Researcher: The target is the mini-circle protein from Actinomycetes: MSTMTNTGTDTREKEVLLSALEGTRRHVLTALEGLTDEQLRQPKLPSGWHALGLVQHLTLSDERYWFRCVMGGESTDYFPEGPNAEWQVDPEEPAADVIRRYQEECRRSDELIAATSLDAPPKAPDPTWAEWNMSYPDLRSVIMHVITETAAHAGHMDATRELIDGHQWVVL

The starting nanobody, numbered sequentially along its chain, is: EVQLVESGGGLVQPGRSLTLSCAASGFDVSFYLVGWYRQAPGKQRELVAAIVYGSLNYADSVKGRFTISRDNAKNSIYLQMNSLRPEDTALYYCAARRRPLEEPYWGQGTQVTVSS

Structure prediction before any mutation:
Amino acid sequence: MSTMTNTGTDTREKEVLLSALEGTRRHVLTALEGLTDEQLRQPKLPSGWHALGLVQHLTLSDERYWFRCVMGGESTDYFPEGPNAEWQVDPEEPAADVIRRYQEECRRSDELIAATSLDAPPKAPDPTWAEWNMSYPDLRSVIMHVITETAAHAGHMDATRELIDGHQWVVL
Amino acid sequence: EVQLVESGGGLVQPGRSLTLSCAASGFDVSFYLVGWYRQAPGKQRELVAAIVYGSLNYADSVKGRFTISRDNAKNSIYLQMNSLRPEDTALYYCAARRRPLEEPYWGQGTQVTVSS
């Protein structure tokens, strides 16, 4: 039991986590397939966000923030200014470019995950986490957090897609 | 312009209840880390309750007595305070932050005084 933790177990655990993360990312992108640039920018809920904005949010606040910044120590100065700015996509920027940036960030996340022990602590933890009773002690916990956030947003995307054109995710 | 406006404070007797409200404008509370802090005279400001990624977190001194909630339709955050004690006397602040390392937006505070 205990001998599985250092090589075989770590590799298999990482494979399971990466598979789950990839599954949620693919769910997000599949929910957008076939929509026009205009449809991707239509707000469908009173909160005012649209599908393309949600993809940009996942890119900046989930993939890049948690892997490159929290785990990797990179600066957070890439965030656009303003309270809702990461949800606002430049009207002249093609949707394909927004989606491509998400996919590229996911590849960078996978590279970091492959090169890093699941037990490795964040290089840039938030000093206020303990105050808010939050704990992200290692890469394992960070991956689980991103899986959870991406899965929740995949559900948001499913609802948005149905409101746009009636397409439903298979599982009902 | 981002604003947080607290209300509902006042003078109450020990054992009674009070509900604080925080009306937010300029951003959507459903996408923010939100919480209530308090500062008693001569003391450091302390976290009382927070909603973080859907989890509810409370200071030990208020667990079982206080409840934080959020109404996304009204873009508002609440603190239900039951079984109030004199040591709950403080200026109560609503706080919201977009990102973990970003400085929170703060309200002006609402005073709660618990005395007989």

Modeller: All structures and binding effects here are computed, not measured, and may be mistaken.

Researcher: What comes of the first trial, V to I at binder position 29 and P to Y at position 104?

Modeller: Neither V29 in CDR1 nor P104 in CDR3 has a steady target contact. The pair ranks better and becomes the template for further substitutions. Y104 lies against target W132 and hydrogen-bonds to it, while I29 finds no lasting partner. Elsewhere, binder L33 and P100 gain contacts as Y32 and Y53 lose some. The tyrosine plausibly helps, but this trial cannot separate the substitutions.

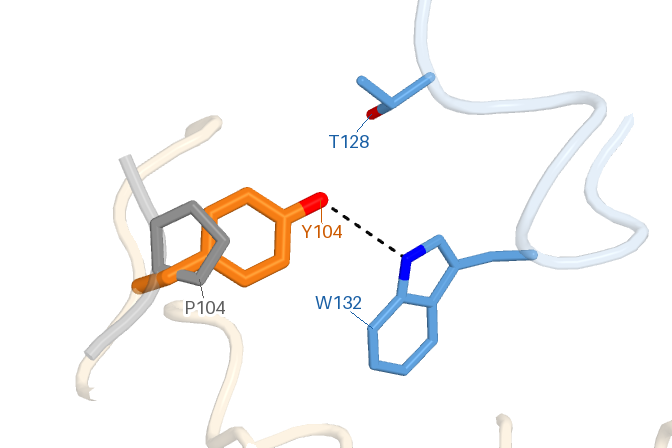
P to Y at position 104, with the old side chain gray, the new one orange, and target T128 and W132 blue. Throughout, dashed lines are the polar contacts of just the one model drawn; the text follows the consensus of the predictions, so the two can differ.

Researcher: What about F to G at position 31?

Modeller: This CDR1 ring touches target S47, W49, N84 and W87. Predicted affinity is far lower, so the template stays. The variant cannot be placed reliably on the target, perhaps because glycine removes the aromatic packing and loosens the loop.

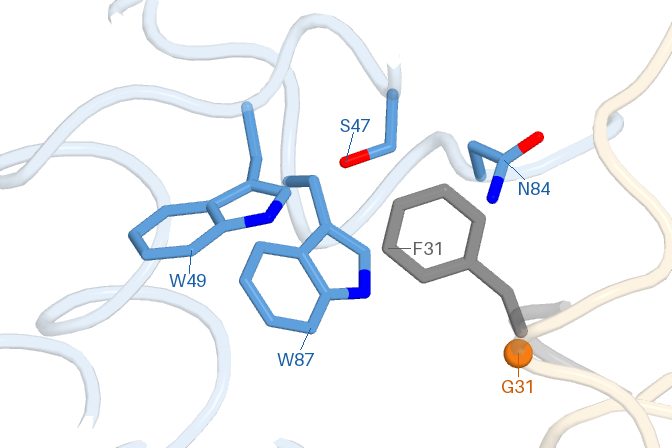
F to G at position 31, overlaid on the template's pose beside target S47, W49, N84 and W87.

Researcher: And L to H at position 101?

Modeller: L101 in CDR3 rests against target Y65, T76 and F79. Histidine ranks far worse and is dropped. No dependable binding arrangement emerges; a polar ring probably suits this largely aromatic patch less than leucine does.

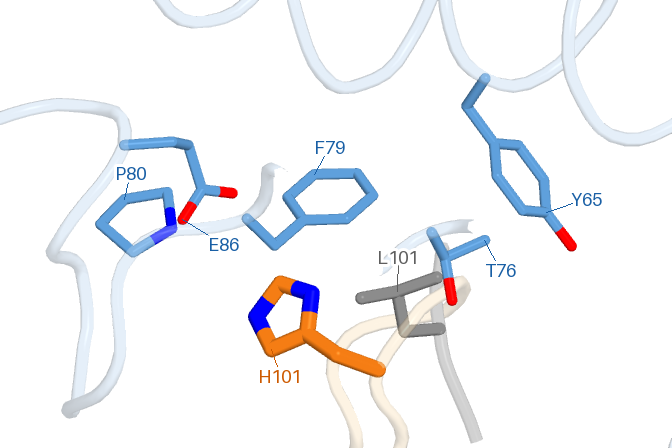
L to H at position 101, near target Y65, T76 and F79.

Researcher: Next door, how does E to P at position 102 fare?

Modeller: Binder E102 touches target T128 and sits near the similarly negative D126. Proline is predicted to improve binding and joins the template. It packs against target D126, likely relieving charge repulsion and perhaps stiffening CDR3.

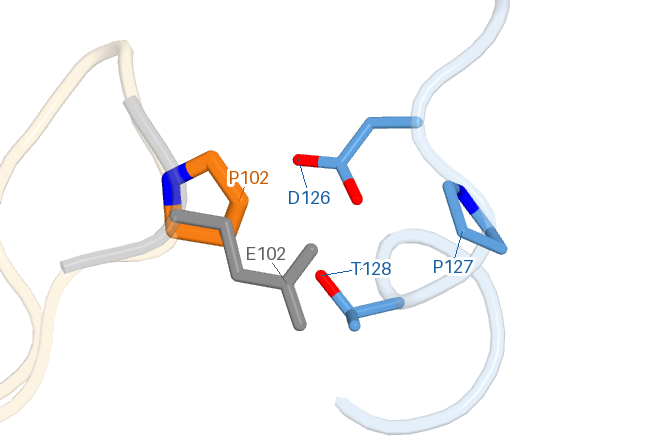
E to P at position 102, with target D126, P127 and T128.

Researcher: What does F to G at position 31 do on this template?

Modeller: Here F31 contacts target S47 and N84. Glycine again underperforms badly in silico, and F31 stays. G31 makes no steady contact, and binder R98 loses its contacts with target F79 and P80, though binder F27 and P100 gain others. Both trials suggest that the ring anchors CDR1.

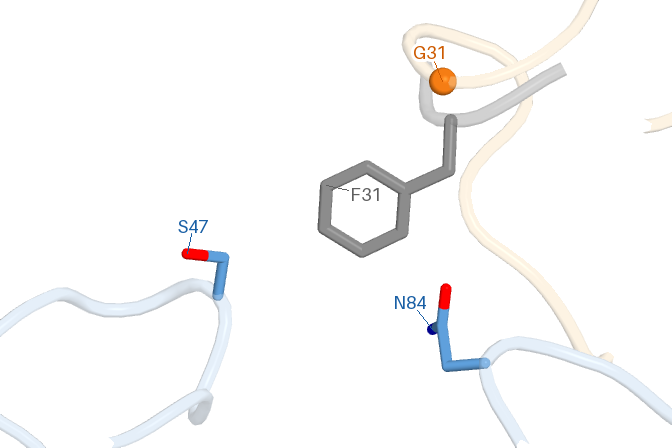
F to G at position 31, beside target S47 and N84.

Researcher: How about L to K at position 33?

Modeller: L33 in CDR1 sits against target W132 and M134. Lysine is expected to reduce affinity sharply and is not kept. The complex has no trustworthy geometry, possibly because burying a charge against these hydrophobic residues is costly.

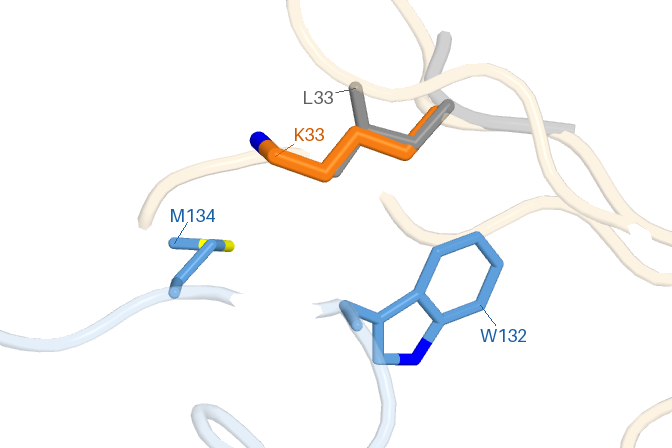
L to K at position 33, with target W132 and M134.

Researcher: What happens with R to W at position 98?

Modeller: R98 in CDR3 forms a salt bridge with target E86, touches F79 and hydrogen-bonds to the backbone of P80 and G82. Tryptophan ranks worse, so arginine remains. W98 touches and hydrogen-bonds to target E86, but the charge pairing and backbone bonds are gone, which likely explains the drop.

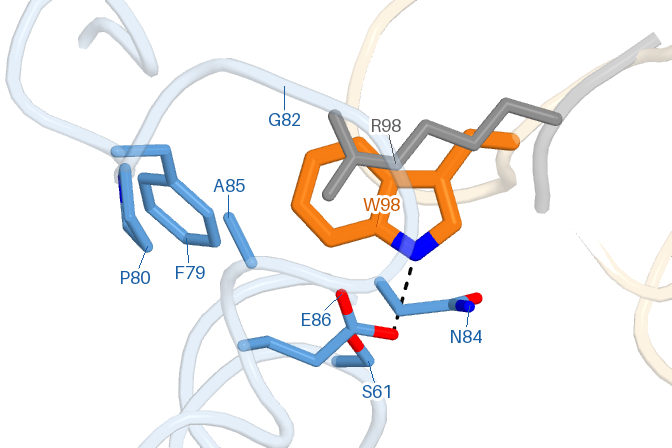
R to W at position 98, near target F79, P80, G82 and E86.

Researcher: And Y to P at position 104?

Modeller: Y104 has its ring contact and hydrogen bond with target W132. Restoring proline is predicted to impair binding severely, and tyrosine stays. No reliable pose results. Since binder I29 is still present, this supports a contribution from Y104 itself, at least in this template.

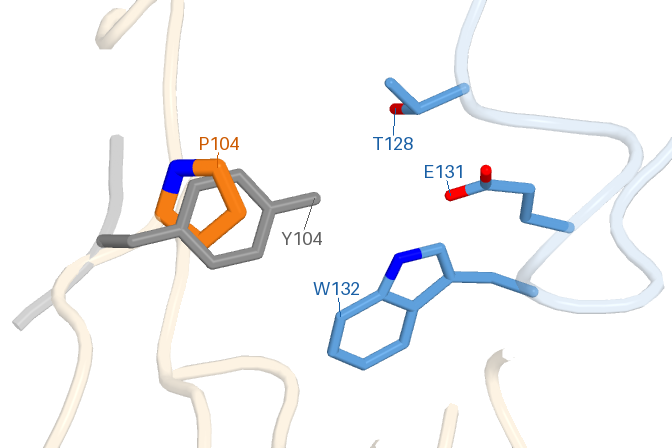
Y to P at position 104, beside target T128, E131 and W132.

Researcher: What of L to V at position 33 together with R to Y at position 98?

Modeller: Binder L33 meets target W132 and M134, while binder R98 engages target F79, P80, G82 and E86. The pair ranks far worse and is discarded. Its placement is too uncertain to assign contacts. Valine's shorter reach, the lost positive charge, or both could be responsible.

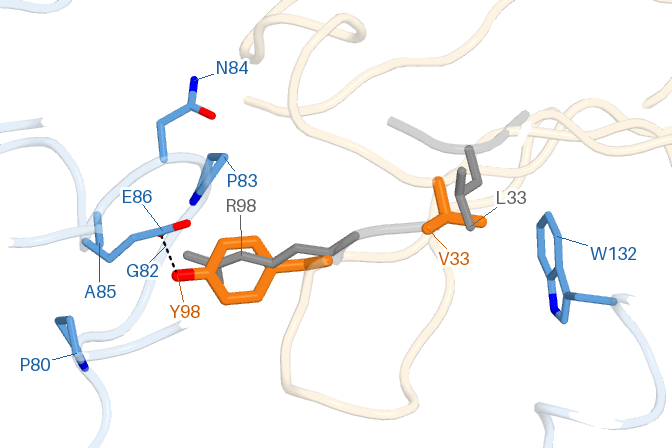
R to Y at position 98 and L to V at position 33, near target P80, G82, E86 and W132.

Researcher: How do I to R at position 51 and Y to F at position 104 do together?

Modeller: I51 in CDR2 only grazes target W132, to which binder Y104 hydrogen-bonds. Predicted affinity is lower, leaving the template unchanged. R51 remains marginal, and F104 touches target T128 and W132 without the hydrogen bond. The missing hydroxyl may matter, but R51 could also be at fault.

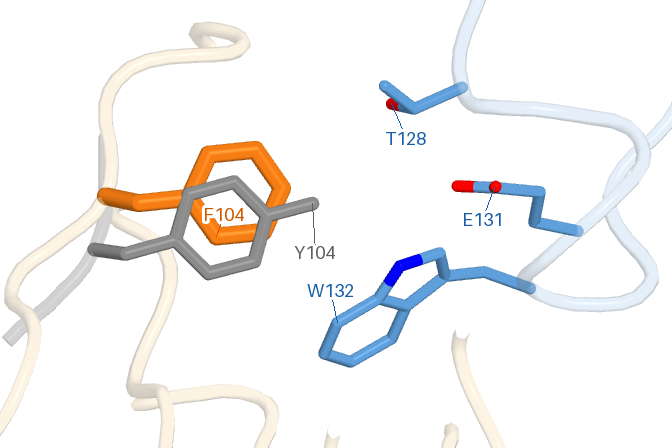
Y to F at position 104, with target T128, E131 and W132.

Researcher: And V to F at position 34 with Y to K at position 104?

Modeller: V34 in CDR1 hardly reaches target W132, whereas Y104 lies against it. This pair underperforms in silico and is set aside. F34 adds no real contact, and K104 only brushes target E131 and W132. Lost aromatic packing is a plausible cause, though neither substitution is isolated.

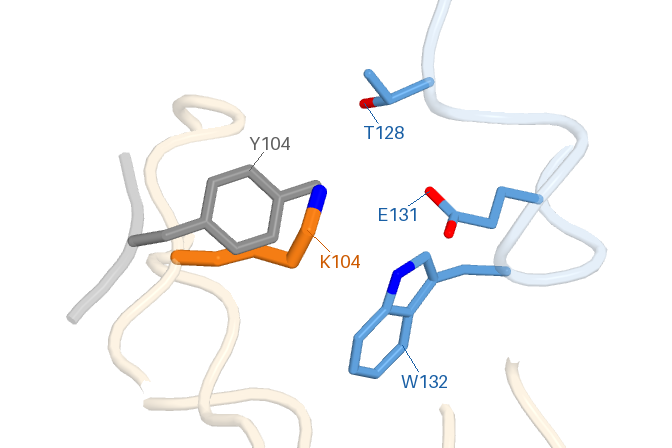
Y to K at position 104, near target T128, E131 and W132.

Researcher: What does R to K at position 97 do?

Modeller: R97 in CDR3 makes a salt bridge with target D126, hydrogen-bonds to T128 and leans on W132. Lysine is expected to reduce affinity, so R97 stays. K97 keeps the salt bridge and packing but loses the bond to target T128, suggesting that arginine's branched head offers more than charge.

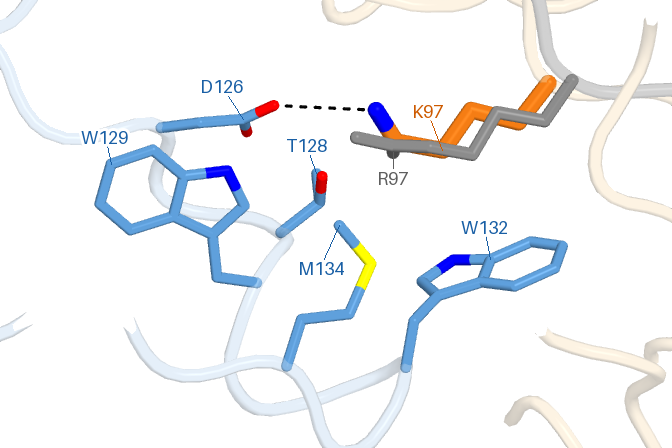
R to K at position 97, beside target D126, T128 and W132.

Researcher: What about Y to R at position 104?

Modeller: Tyrosine's partner is again target W132. Arginine ranks worse and is not adopted. It gains a salt bridge with target E131 but gives up W132, as does binder V52. The new charge pair apparently cannot replace those contacts.

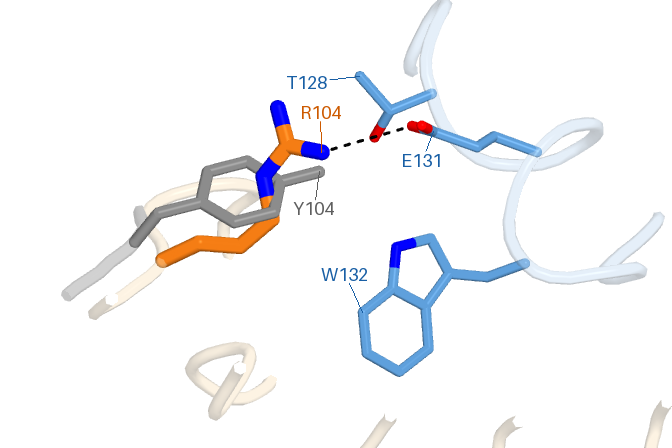
Y to R at position 104, with target T128, E131 and W132.

Researcher: And I to L at position 51?

Modeller: I51 has only its glancing contact with target W132. Predicted affinity is much lower, so isoleucine is retained. L51 is just as peripheral, and the contacts do not explain the result.

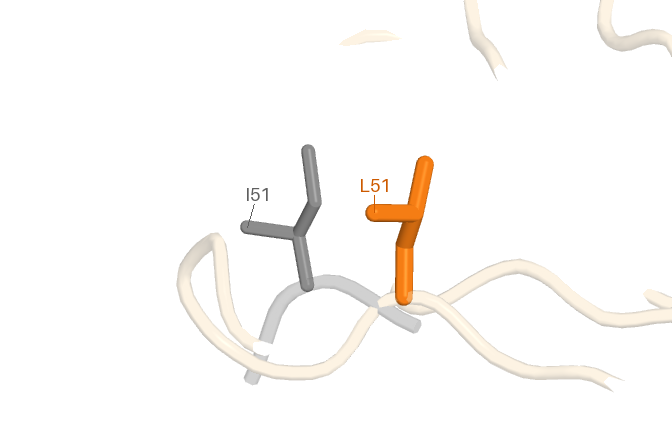
I to L at position 51, with no target residue close enough to draw.

Researcher: How do V to T at position 52 and Y to F at position 53 fare?

Modeller: In CDR2, V52 contacts target W132 and M134, and Y53 skims target H145 and E149. The pair ranks about the same, and the template stands. T52 hydrogen-bonds to the backbone of target W132 and still touches M134, while F53 settles against target M134 and H145. Binder Y32 also gains a bond to the backbone of target N84. Gains and losses may cancel.

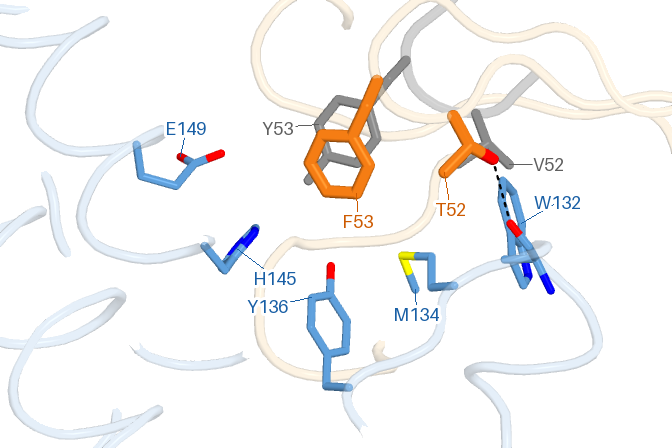
Y to F at position 53 and V to T at position 52, near target W132, M134, H145 and E149.

Researcher: What happens with Y to F at position 32?

Modeller: Y32 in CDR1 makes only faint contact with target P83 and N84. Phenylalanine outperforms it in silico and enters the template. Both F32 and binder F27 now rest against target P83. Removing the hydroxyl may let these rings fit around the proline more closely.

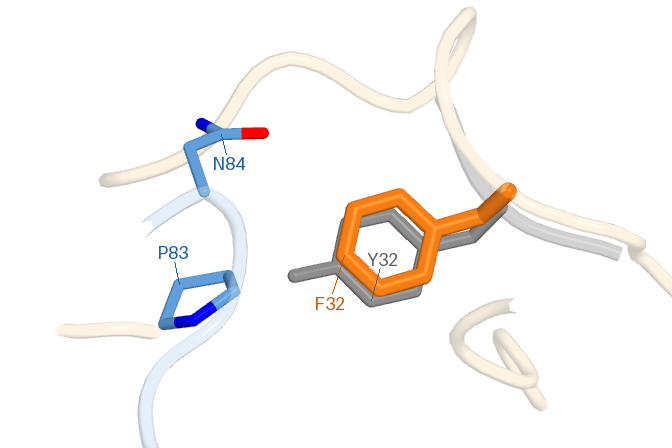
Y to F at position 32, beside target P83 and N84.

Researcher: Which design is best overall?

Modeller: It carries V to I at position 29, Y to F at position 32, E to P at position 102 and P to Y at position 104. It ranks far better than the start, with a confidently predicted interface. Its sequence is: EVQLVESGGGLVQPGRSLTLSCAASGFDISFFLVGWYRQAPGKQRELVAAIVYGSLNYADSVKGRFTISRDNAKNSIYLQMNSLRPEDTALYYCAARRRPLPEYYWGQGTQVTVSS

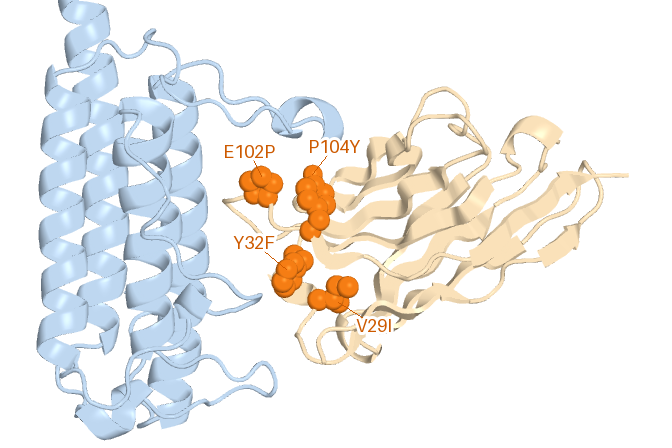
The final complex, with the target pale blue, the binder pale orange and side chains that differ from the start as orange spheres.

Researcher: What does this target want from a binder?

Modeller: The predictions favor surrounding target W132 with leucine at binder position 33, tyrosine at 104 and arginine at 97, supported by binder Y37, L47, A50 and V52. They favor arginine at 98 for target E86 and the nearby backbone, and phenylalanine at 31 and 32 for the target's W49–W87 patch and P83, respectively. Leucine at 101 suits target Y65 and F79, and uncharged proline at 102 suits target D126.

They argue against glycine at binder position 31, lysine at 33, histidine at 101, a negative charge at 102, and replacing Y104, R97 or R98. Even conservative substitutions at the margin of the interface deserve caution, as binder position 51 shows.